Antibody recognition of a FeoA family protein from Staphylococcus aureus

The surface that the antibody Fv covers on this Staphylococcus aureus FeoA family protein is built from several strands, their connecting loops and the end of a helix. It mixes exposed hydrophobic side chains with acidic and amide groups. All structures and outcomes described here are computational predictions, and none comes from an experiment.

Target sequence: HGGVIPRNNEYKEKYITTILNYEPGDIVTIKRVRDNTDLLIYLSSKDISIGNEVEILSKDEMNKVIIINRNDYVIIVSYENAINMFAEK

Starting design: VH: EVQLVESGGGLVQPGRSLTLSCGASGFPFGDYYMHWVRQAPGKGLEWVSGISSGGGYKGYADSVKGRFIISRDNAKNSLYLHMRSLTAEDTALYYCAKFPGPSRRRKPRSTYWGQGTLVTVSS VL: QSVLTQPPSVSAAPGQKVAISCSGSTSNSIELGYSWYQQFPGTAPKLLLYDVNKRPSGIPDRFSGSKSGTSATLGITGLQTGDEAVYFCSTLEVTSQAILFGGGTKLTVL

A model of the two together, with the target as the first chain:
Amino acid sequence: HGGVIPRNNEYKEKYITTILNYEPGDIVTIKRVRDNTDLLIYLSSKDISIGNEVEILSKDEMNKVIIINRNDYVIIVSYENAINMFAEK
Amino acid sequence: EVQLVESGGGLVQPGRSLTLSCGASGFPFGDYYMHWVRQAPGKGLEWVSGISSGGGYKGYADSVKGRFIISRDNAKNSLYLHMRSLTAEDTALYYCAKFPGPSRRRKPRSTYWGQGTLVTVSS
Amino acid sequence: QSVLTQPPSVSAAPGQKVAISCSGSTSNSIELGYSWYQQFPGTAPKLLLYDVNKRPSGIPDRFSGSKSGTSATLGITGLQTGDEAVYFCSTLEVTSQAILFGGGTKLTVL
């Protein structure tokens, strides 16, 4: 509760929230992308990097996608990829 | 002042190729999705192609797939449309454009259009 | 295939009001809002409204927008002869990331 909770057999400093845990209208900064080379390449091709701000536009539970806005263009992210993208307000 | 200036249009015979250019200034061009939109004389607007800020994603209207290639050079603030196998149906004024993205926030969104460059495909 | 449908023309007298409809669906279930463009002969289109009902700076409040389901509406009150133009609705098609345009509506102010 007040300390580091171990994951992967080592202590972690704190839990970082994924982009799926935010609501439409939130502006968040991408802080971490879980180790996934294909996801990193994909995000780079969409002009998304760690440190960038994005706006959460919508979450489509039926199609399992989250839609985000980056600099006046829309990026569609599958939930499968979004759970690997950690962000803070 | 934001400017988008298209060039490279002209009269060309069917089956030939042509390359359009768009020079951008006054905004951070390399950060944005850019588009080509065309308008045939007396007709409506038709989206032709779009390209992501880094150039990794390119989209095309069905009417131009396989014949047109969009590209950009962010160091030169330039957008290109390489057109091959032109037909009379490609005759139009071609605009370089940036469109507003949707937002749930109350901040202004910008749109920019050039004045267009005319492509006439005629025998 | 996604299509945006507009009436080809509308008309009304100066001082009156008019509504221009834009009906259609995208190839996805997610609505990203509608934009409206005004185009005078020989000029590039000009952004009139974005996100259904938001006006950029310099657009008077007699231009308004609304949406109901998959249908968007541009409303113009206090019509002026200078409002004669073609009006296009537009939206992003999420699956193709293409910009869809309606066929355009020619407004005549009689």

Numbering is sequential along each chain. In the starting model, heavy-chain CDR-H3 lies against target E55, L57 and V74, CDR-H1 meets the loop bearing target N71 and D72, and the light chain covers target I67 and I76. Each variant is made from, and compared with, the current lead, which is initially the starting design.

1. Heavy-chain R105->M, with light-chain L92->S and Q97->M, comes out behind in the prediction. In the current lead, R105 hydrogen-bonds to the backbone of target G25 and rests against I27, while L92 covers target V74 and Q97 only grazes the surface. Methionine cannot replace arginine's hydrogen-bond donors, and serine gives up hydrophobic area. Either loss could matter, but the variant cannot be placed reliably, so its contacts are unknown.

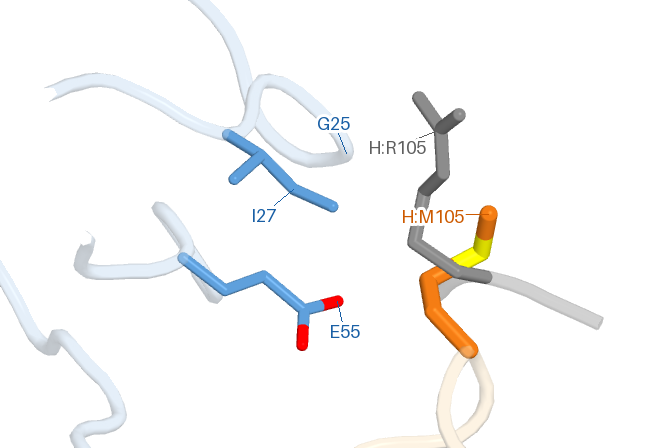
Heavy-chain R105->M near target G25, I27 and E55, with the old side chain in gray, the new one in orange and target residues in blue. These views use one predicted model apiece and draw its polar contacts as dashes; the description keeps to bonds found in a majority of the models.

2. Heavy-chain G56->L is expected to enhance affinity. The glycine in CDR-H2 scarcely reaches target S45, whereas leucine lies against target D47. The added contact area probably explains the gain, which survives the loss of a hydrogen bond between light-chain S29 and target D60. This variant becomes the current lead.

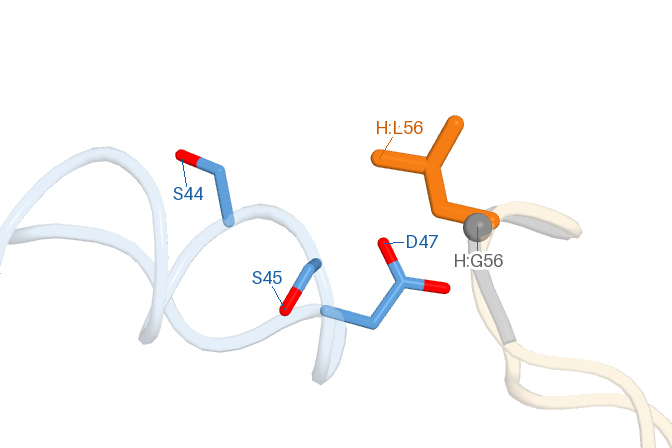
Heavy-chain G56->L beside target S44, S45 and D47, with the old binder laid onto the new pose.

3. With heavy-chain Y57->V, predicted affinity is essentially unchanged. Tyrosine leans on target K46, and valine keeps that contact while also meeting target Y73. A compact hydrophobic side chain appears to serve as well as the ring. The mutation is not retained.

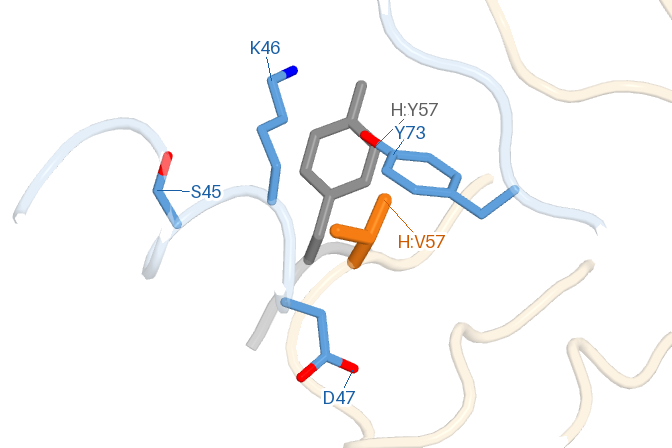
Heavy-chain Y57->V among target S45, K46, D47 and Y73.

4. Heavy-chain K98->Y and P102->Q, together with light-chain L32->F, fall far behind in the prediction. K98 forms a salt bridge with target D72, P102 sits against target L57 and V74, and L32 has no consistent contact. The mutations remove a complementary charge and put a flexible polar residue at a hydrophobic site. Both are plausible liabilities, although the model gives no dependable binding position in which to examine them.

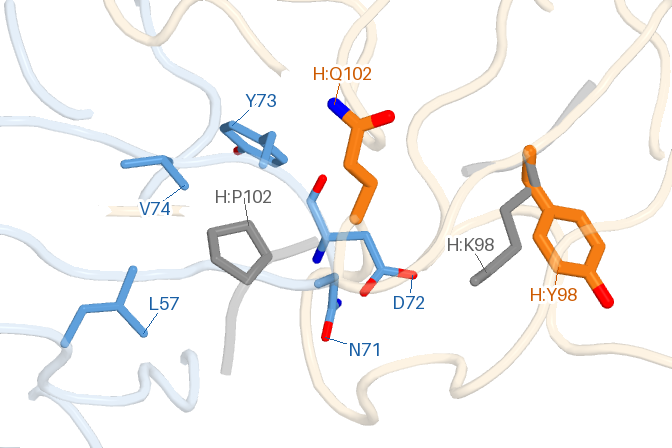
Heavy-chain P102->Q and K98->Y near target L57, N71, D72, Y73 and V74, with the variant laid onto the earlier design's pose.

5. When heavy-chain Y33->A is paired with S103->T, the modelled interface improves greatly. Alanine keeps the tyrosine's contact with target Y73 and adds a main-chain hydrogen bond to the backbone of target N71. Heavy-chain S53 also engages N71, and heavy-chain Y57 reaches Y73. Threonine preserves serine's hydrogen bond to target E55. Removing the ring may let the loops settle closer, but the two mutations are not separated, and both pass into the current lead.

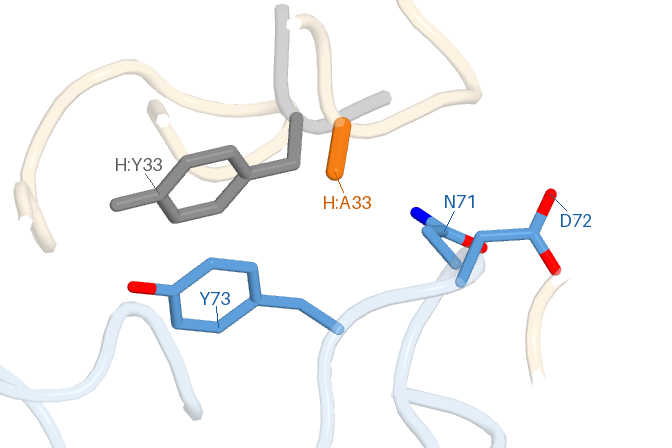
Heavy-chain Y33->A beside target N71, D72 and Y73.

6. Combining heavy-chain Y57->L and R104->F with light-chain L92->F leaves predicted affinity about level. Leucine keeps the nonpolar contacts of Y57 but loses its hydrogen bond to target K46. F104 covers target P24, G25 and L57 as arginine does, without the hydrogen bond to the L57 backbone, and F92 stays on target V74. Elsewhere, heavy-chain R105 gains a salt bridge to target E53 while heavy-chain S53 leaves target N71. Gains and losses may cancel, and the current lead stands.

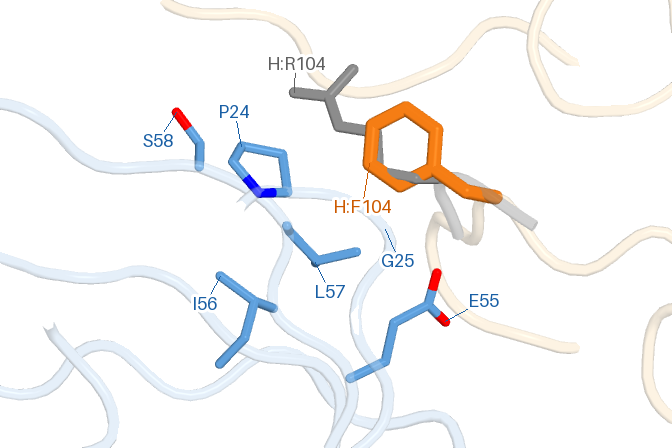
Heavy-chain R104->F with target P24, G25, E55, I56, L57 and S58.

7. Heavy-chain S53->P is expected neither to help nor to hurt. Proline trades serine's hydrogen bond to target N71 for packing against target R70 and Y73. Heavy-chain Y32 comes into contact with N71, while heavy-chain A33 and Y57 lose their hydrogen bonds to the target. The exchange seems roughly even and is not carried forward.

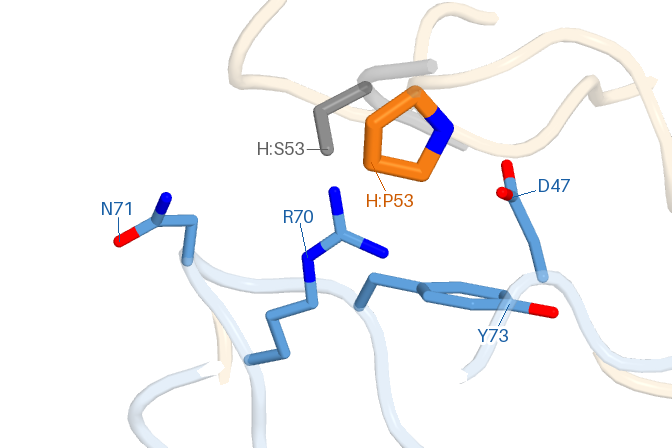
Heavy-chain S53->P among target D47, R70, N71 and Y73.

8. Predicted affinity decreases sharply with heavy-chain L56->S, Y57->F and R104->Y. Serine replaces leucine's packing against target D47 with a hydrogen bond and touches S45. F57 loses the hydrogen bond to target K46 and the contact with I75, and Y104 loses the bond to the target L57 backbone. Heavy-chain S52 and S53 also give up contacts with target D47 and N71. Similar losses at positions 57 and 104 are tolerated in variant 6, which casts suspicion on the smaller residue at 56 without proving it responsible.

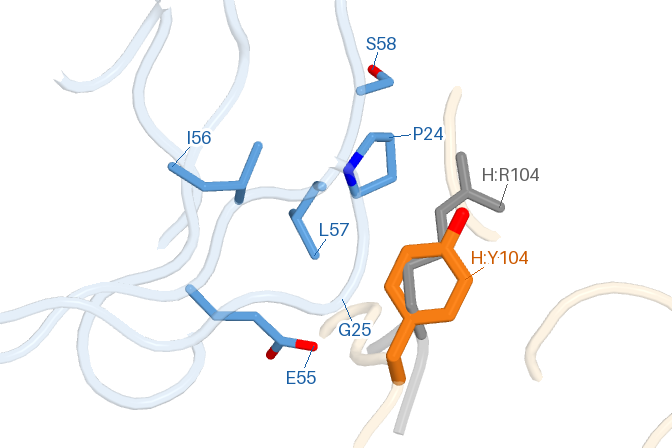
Heavy-chain R104->Y with target P24, G25, E55, I56, L57 and S58.

9. Heavy-chain G54->A, P102->F and T103->S are expected to hurt considerably. A54 and S103 keep their predecessors' hydrogen bonds to target D47 and E55. F102 still touches target V74 but loses proline's contact with L57 and its backbone hydrogen bond to N69. Heavy-chain A33 and G55 lose backbone bonds to target N71 and D47 as well. The bulky ring may unseat CDR-H3, though the new methyl group in CDR-H2 or the one removed at 103 could also contribute.

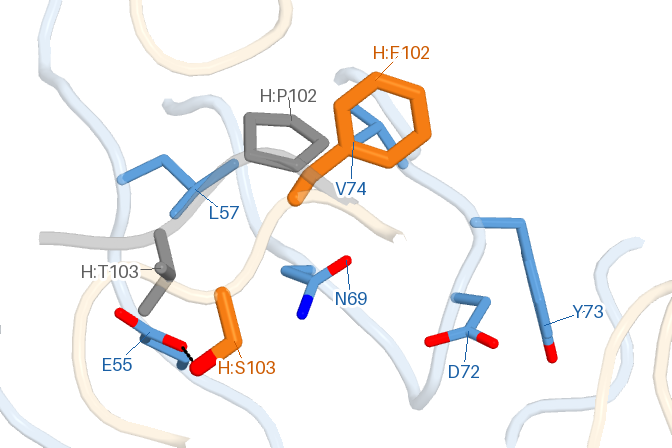
Heavy-chain P102->F and T103->S near target E55, L57, N69, D72, Y73 and V74.

10. The variant bearing heavy-chain Y32->H, S53->P and Y57->V comes out ahead in the prediction. Y32 only skims target N71 and D72 in the current lead, whereas histidine lies against both and hydrogen-bonds to D72. The backbone of heavy-chain A33 switches its bond from N71 to D72. P53 moves from target N71 to R70 and Y73, and V57 keeps only the packing against K46. Since those two mutations are each neutral in earlier backgrounds, histidine is a likely contributor, though it is never tested alone. All three enter the current lead.

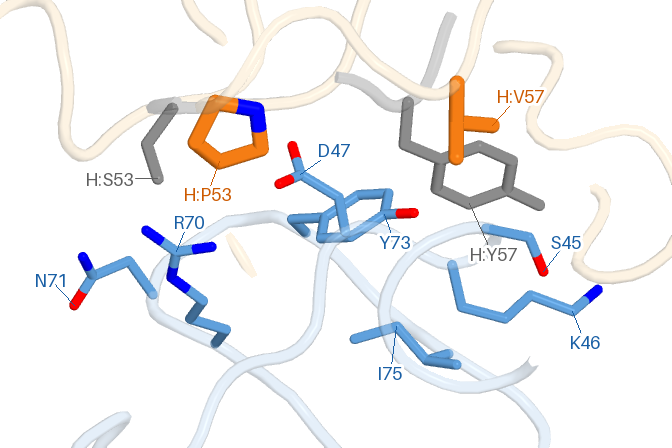
Heavy-chain Y57->V and S53->P among target S45, K46, D47, R70, N71, Y73 and I75.

11. Light-chain I30->L makes no appreciable difference to the prediction. Isoleucine rests on target I67, while leucine merely brushes I67 and D60. The exact fit of this CDR-L1 side chain seems to matter little, and isoleucine stays.

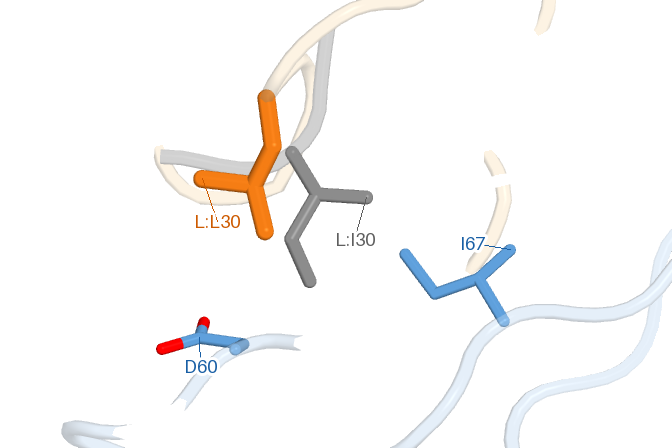
Light-chain I30->L beside target D60 and I67.

12. The modelled interface deteriorates with heavy-chain A33->Y, F99->R and R104->K. Tyrosine meets target Y73 but loses alanine's backbone bond to D72, and heavy-chain H32 loses its hold on D72 too. Lysine remains over target P24 and G25 but lacks arginine's packing and hydrogen bond at L57. R99 bonds to the backbone of target D72, which phenylalanine hardly touches, and heavy-chain R109 gains a salt bridge to the same residue. Extra positive charge around D72 apparently does not make up for the losses.

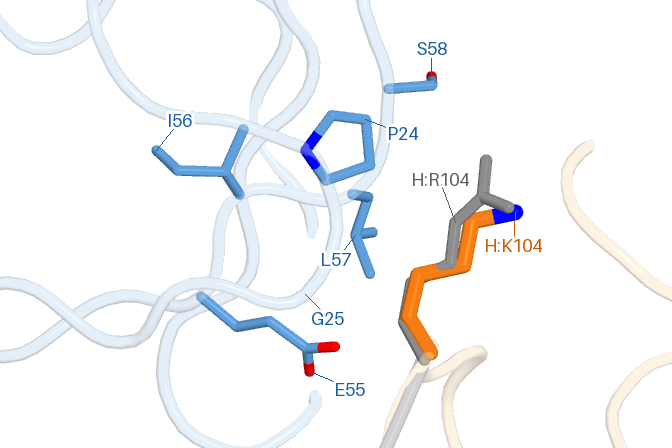
Heavy-chain R104->K with target P24, G25, E55, I56, L57 and S58.

13. Heavy-chain P102->G, with light-chain L92->M and Q97->M, is expected to reduce affinity. Glycine gives up proline's contact with target V74 and its backbone bond to N69, and heavy-chain R105 loses its bond to target G25. M92 still covers V74, while M97 touches target Y73 but cannot reproduce glutamine's hydrogen bond to the V74 backbone. A more flexible CDR-H3 and the missing light-chain bond are both reasonable explanations.

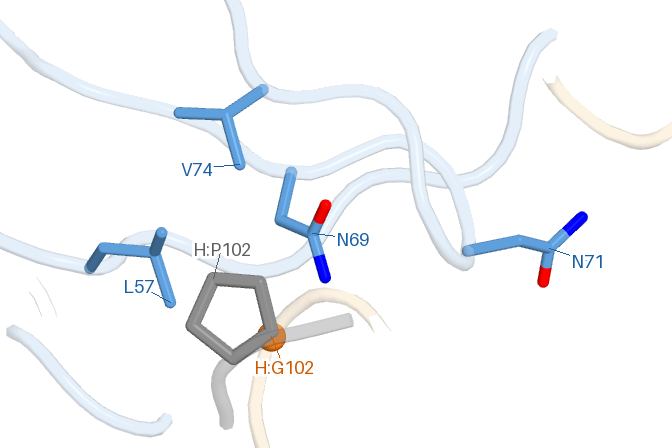
Heavy-chain P102->G near target L57, N69, N71 and V74.

14. Predicted affinity increases with heavy-chain P100->A and R104->H plus light-chain E31->L. Histidine keeps arginine's contacts with target P24, G25 and L57, retains the hydrogen bonds to E55 and the L57 backbone, and adds packing against E55. Position 100 remains marginal to target D72, and position 31 has no stable contact before or after. The gain comes despite the loss of the salt bridge from heavy-chain K98 to D72. Histidine's combination of a flat ring and a hydrogen-bond donor may suit the site, but indirect effects of the other mutations cannot be excluded. The variant becomes the current lead.

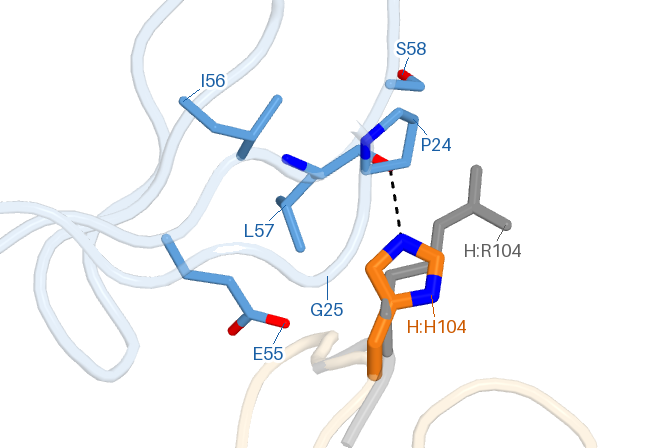
Heavy-chain R104->H with target P24, G25, E55, I56, L57 and S58.

15. After heavy-chain A33->K, the modelled interface is about as good as before. Lysine keeps both the backbone bond to target D72 and the contact with Y73. Heavy-chain K98 regains its salt bridge to D72 as heavy-chain D31 loses one to target R70. Position 33 therefore need not be small, perhaps provided that its backbone still reaches the target loop. Alanine is kept.

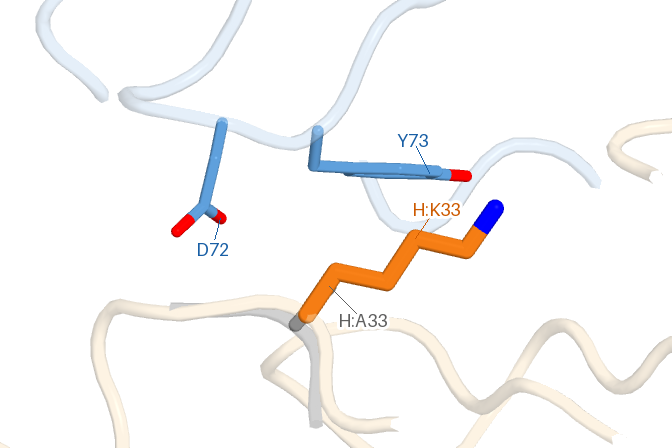
Heavy-chain A33->K beside target D72 and Y73.

16. Heavy-chain R109->N ties with the current lead in the prediction. Arginine makes only glancing contact with target E55 and N71, and asparagine makes no lasting contact. Heavy-chain H32 gains packing against target D72, but position 109 itself appears peripheral, and the mutation is not adopted.

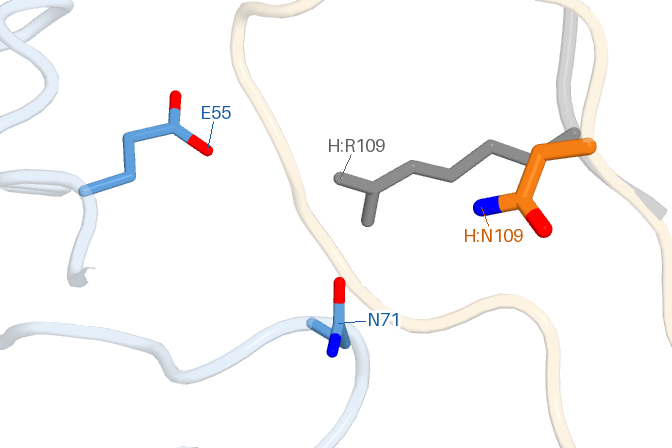
Heavy-chain R109->N near target E55 and N71.

The best design overall is variant 14, which is confidently modelled and comes out far ahead of the starting design in the prediction. It carries heavy-chain Y32->H, Y33->A, S53->P, G56->L, Y57->V, P100->A, S103->T and R104->H, together with light-chain E31->L.

Final design: VH: EVQLVESGGGLVQPGRSLTLSCGASGFPFGDHAMHWVRQAPGKGLEWVSGISPGGLVKGYADSVKGRFIISRDNAKNSLYLHMRSLTAEDTALYYCAKFAGPTHRRKPRSTYWGQGTLVTVSS VL: QSVLTQPPSVSAAPGQKVAISCSGSTSNSILLGYSWYQQFPGTAPKLLLYDVNKRPSGIPDRFSGSKSGTSATLGITGLQTGDEAVYFCSTLEVTSQAILFGGGTKLTVL

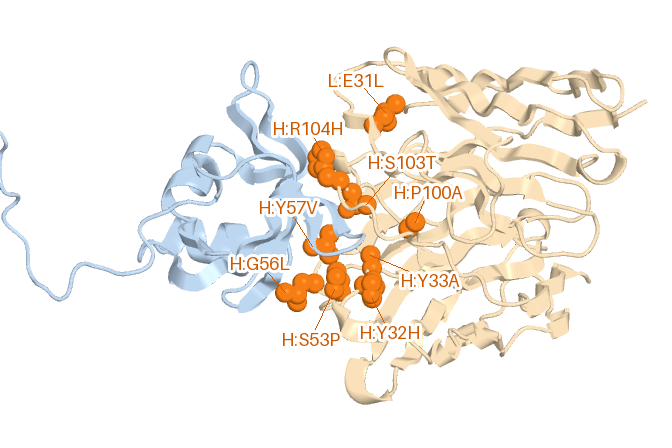
The whole final complex, with the target in pale blue, the binder in pale orange and side chains that differ from the start as orange spheres.

The predictions favor a binder that meets the target's acidic groups with closely placed hydrogen bonds, often from the main chain. At target N71 and D72, this means a polar ring at heavy-chain 32 and alanine or lysine at 33. Around target K46 and D47, it means the backbones of heavy-chain G54 and G55, leucine at 56 and a hydrophobic residue at 57, where valine suffices. Along target E55, L57 and V74, the favored heavy-chain residues are proline at 102, a hydroxyl-bearing threonine at 103 and histidine at 104, with R105 against target I27. Light-chain I30, L32, L92 and V94 supply hydrophobic cover for target I67, V74 and I76, while light-chain Q97 bonds to the V74 backbone.

The predictions disfavor replacing heavy-chain P102, shrinking heavy-chain L56, restoring tyrosine at heavy-chain 33 and putting methionine at light-chain 97, although these warnings rest largely on combined mutations. Added positive charge near target D72 brings no predicted benefit in the variants examined, so close fit appears to be the better guide.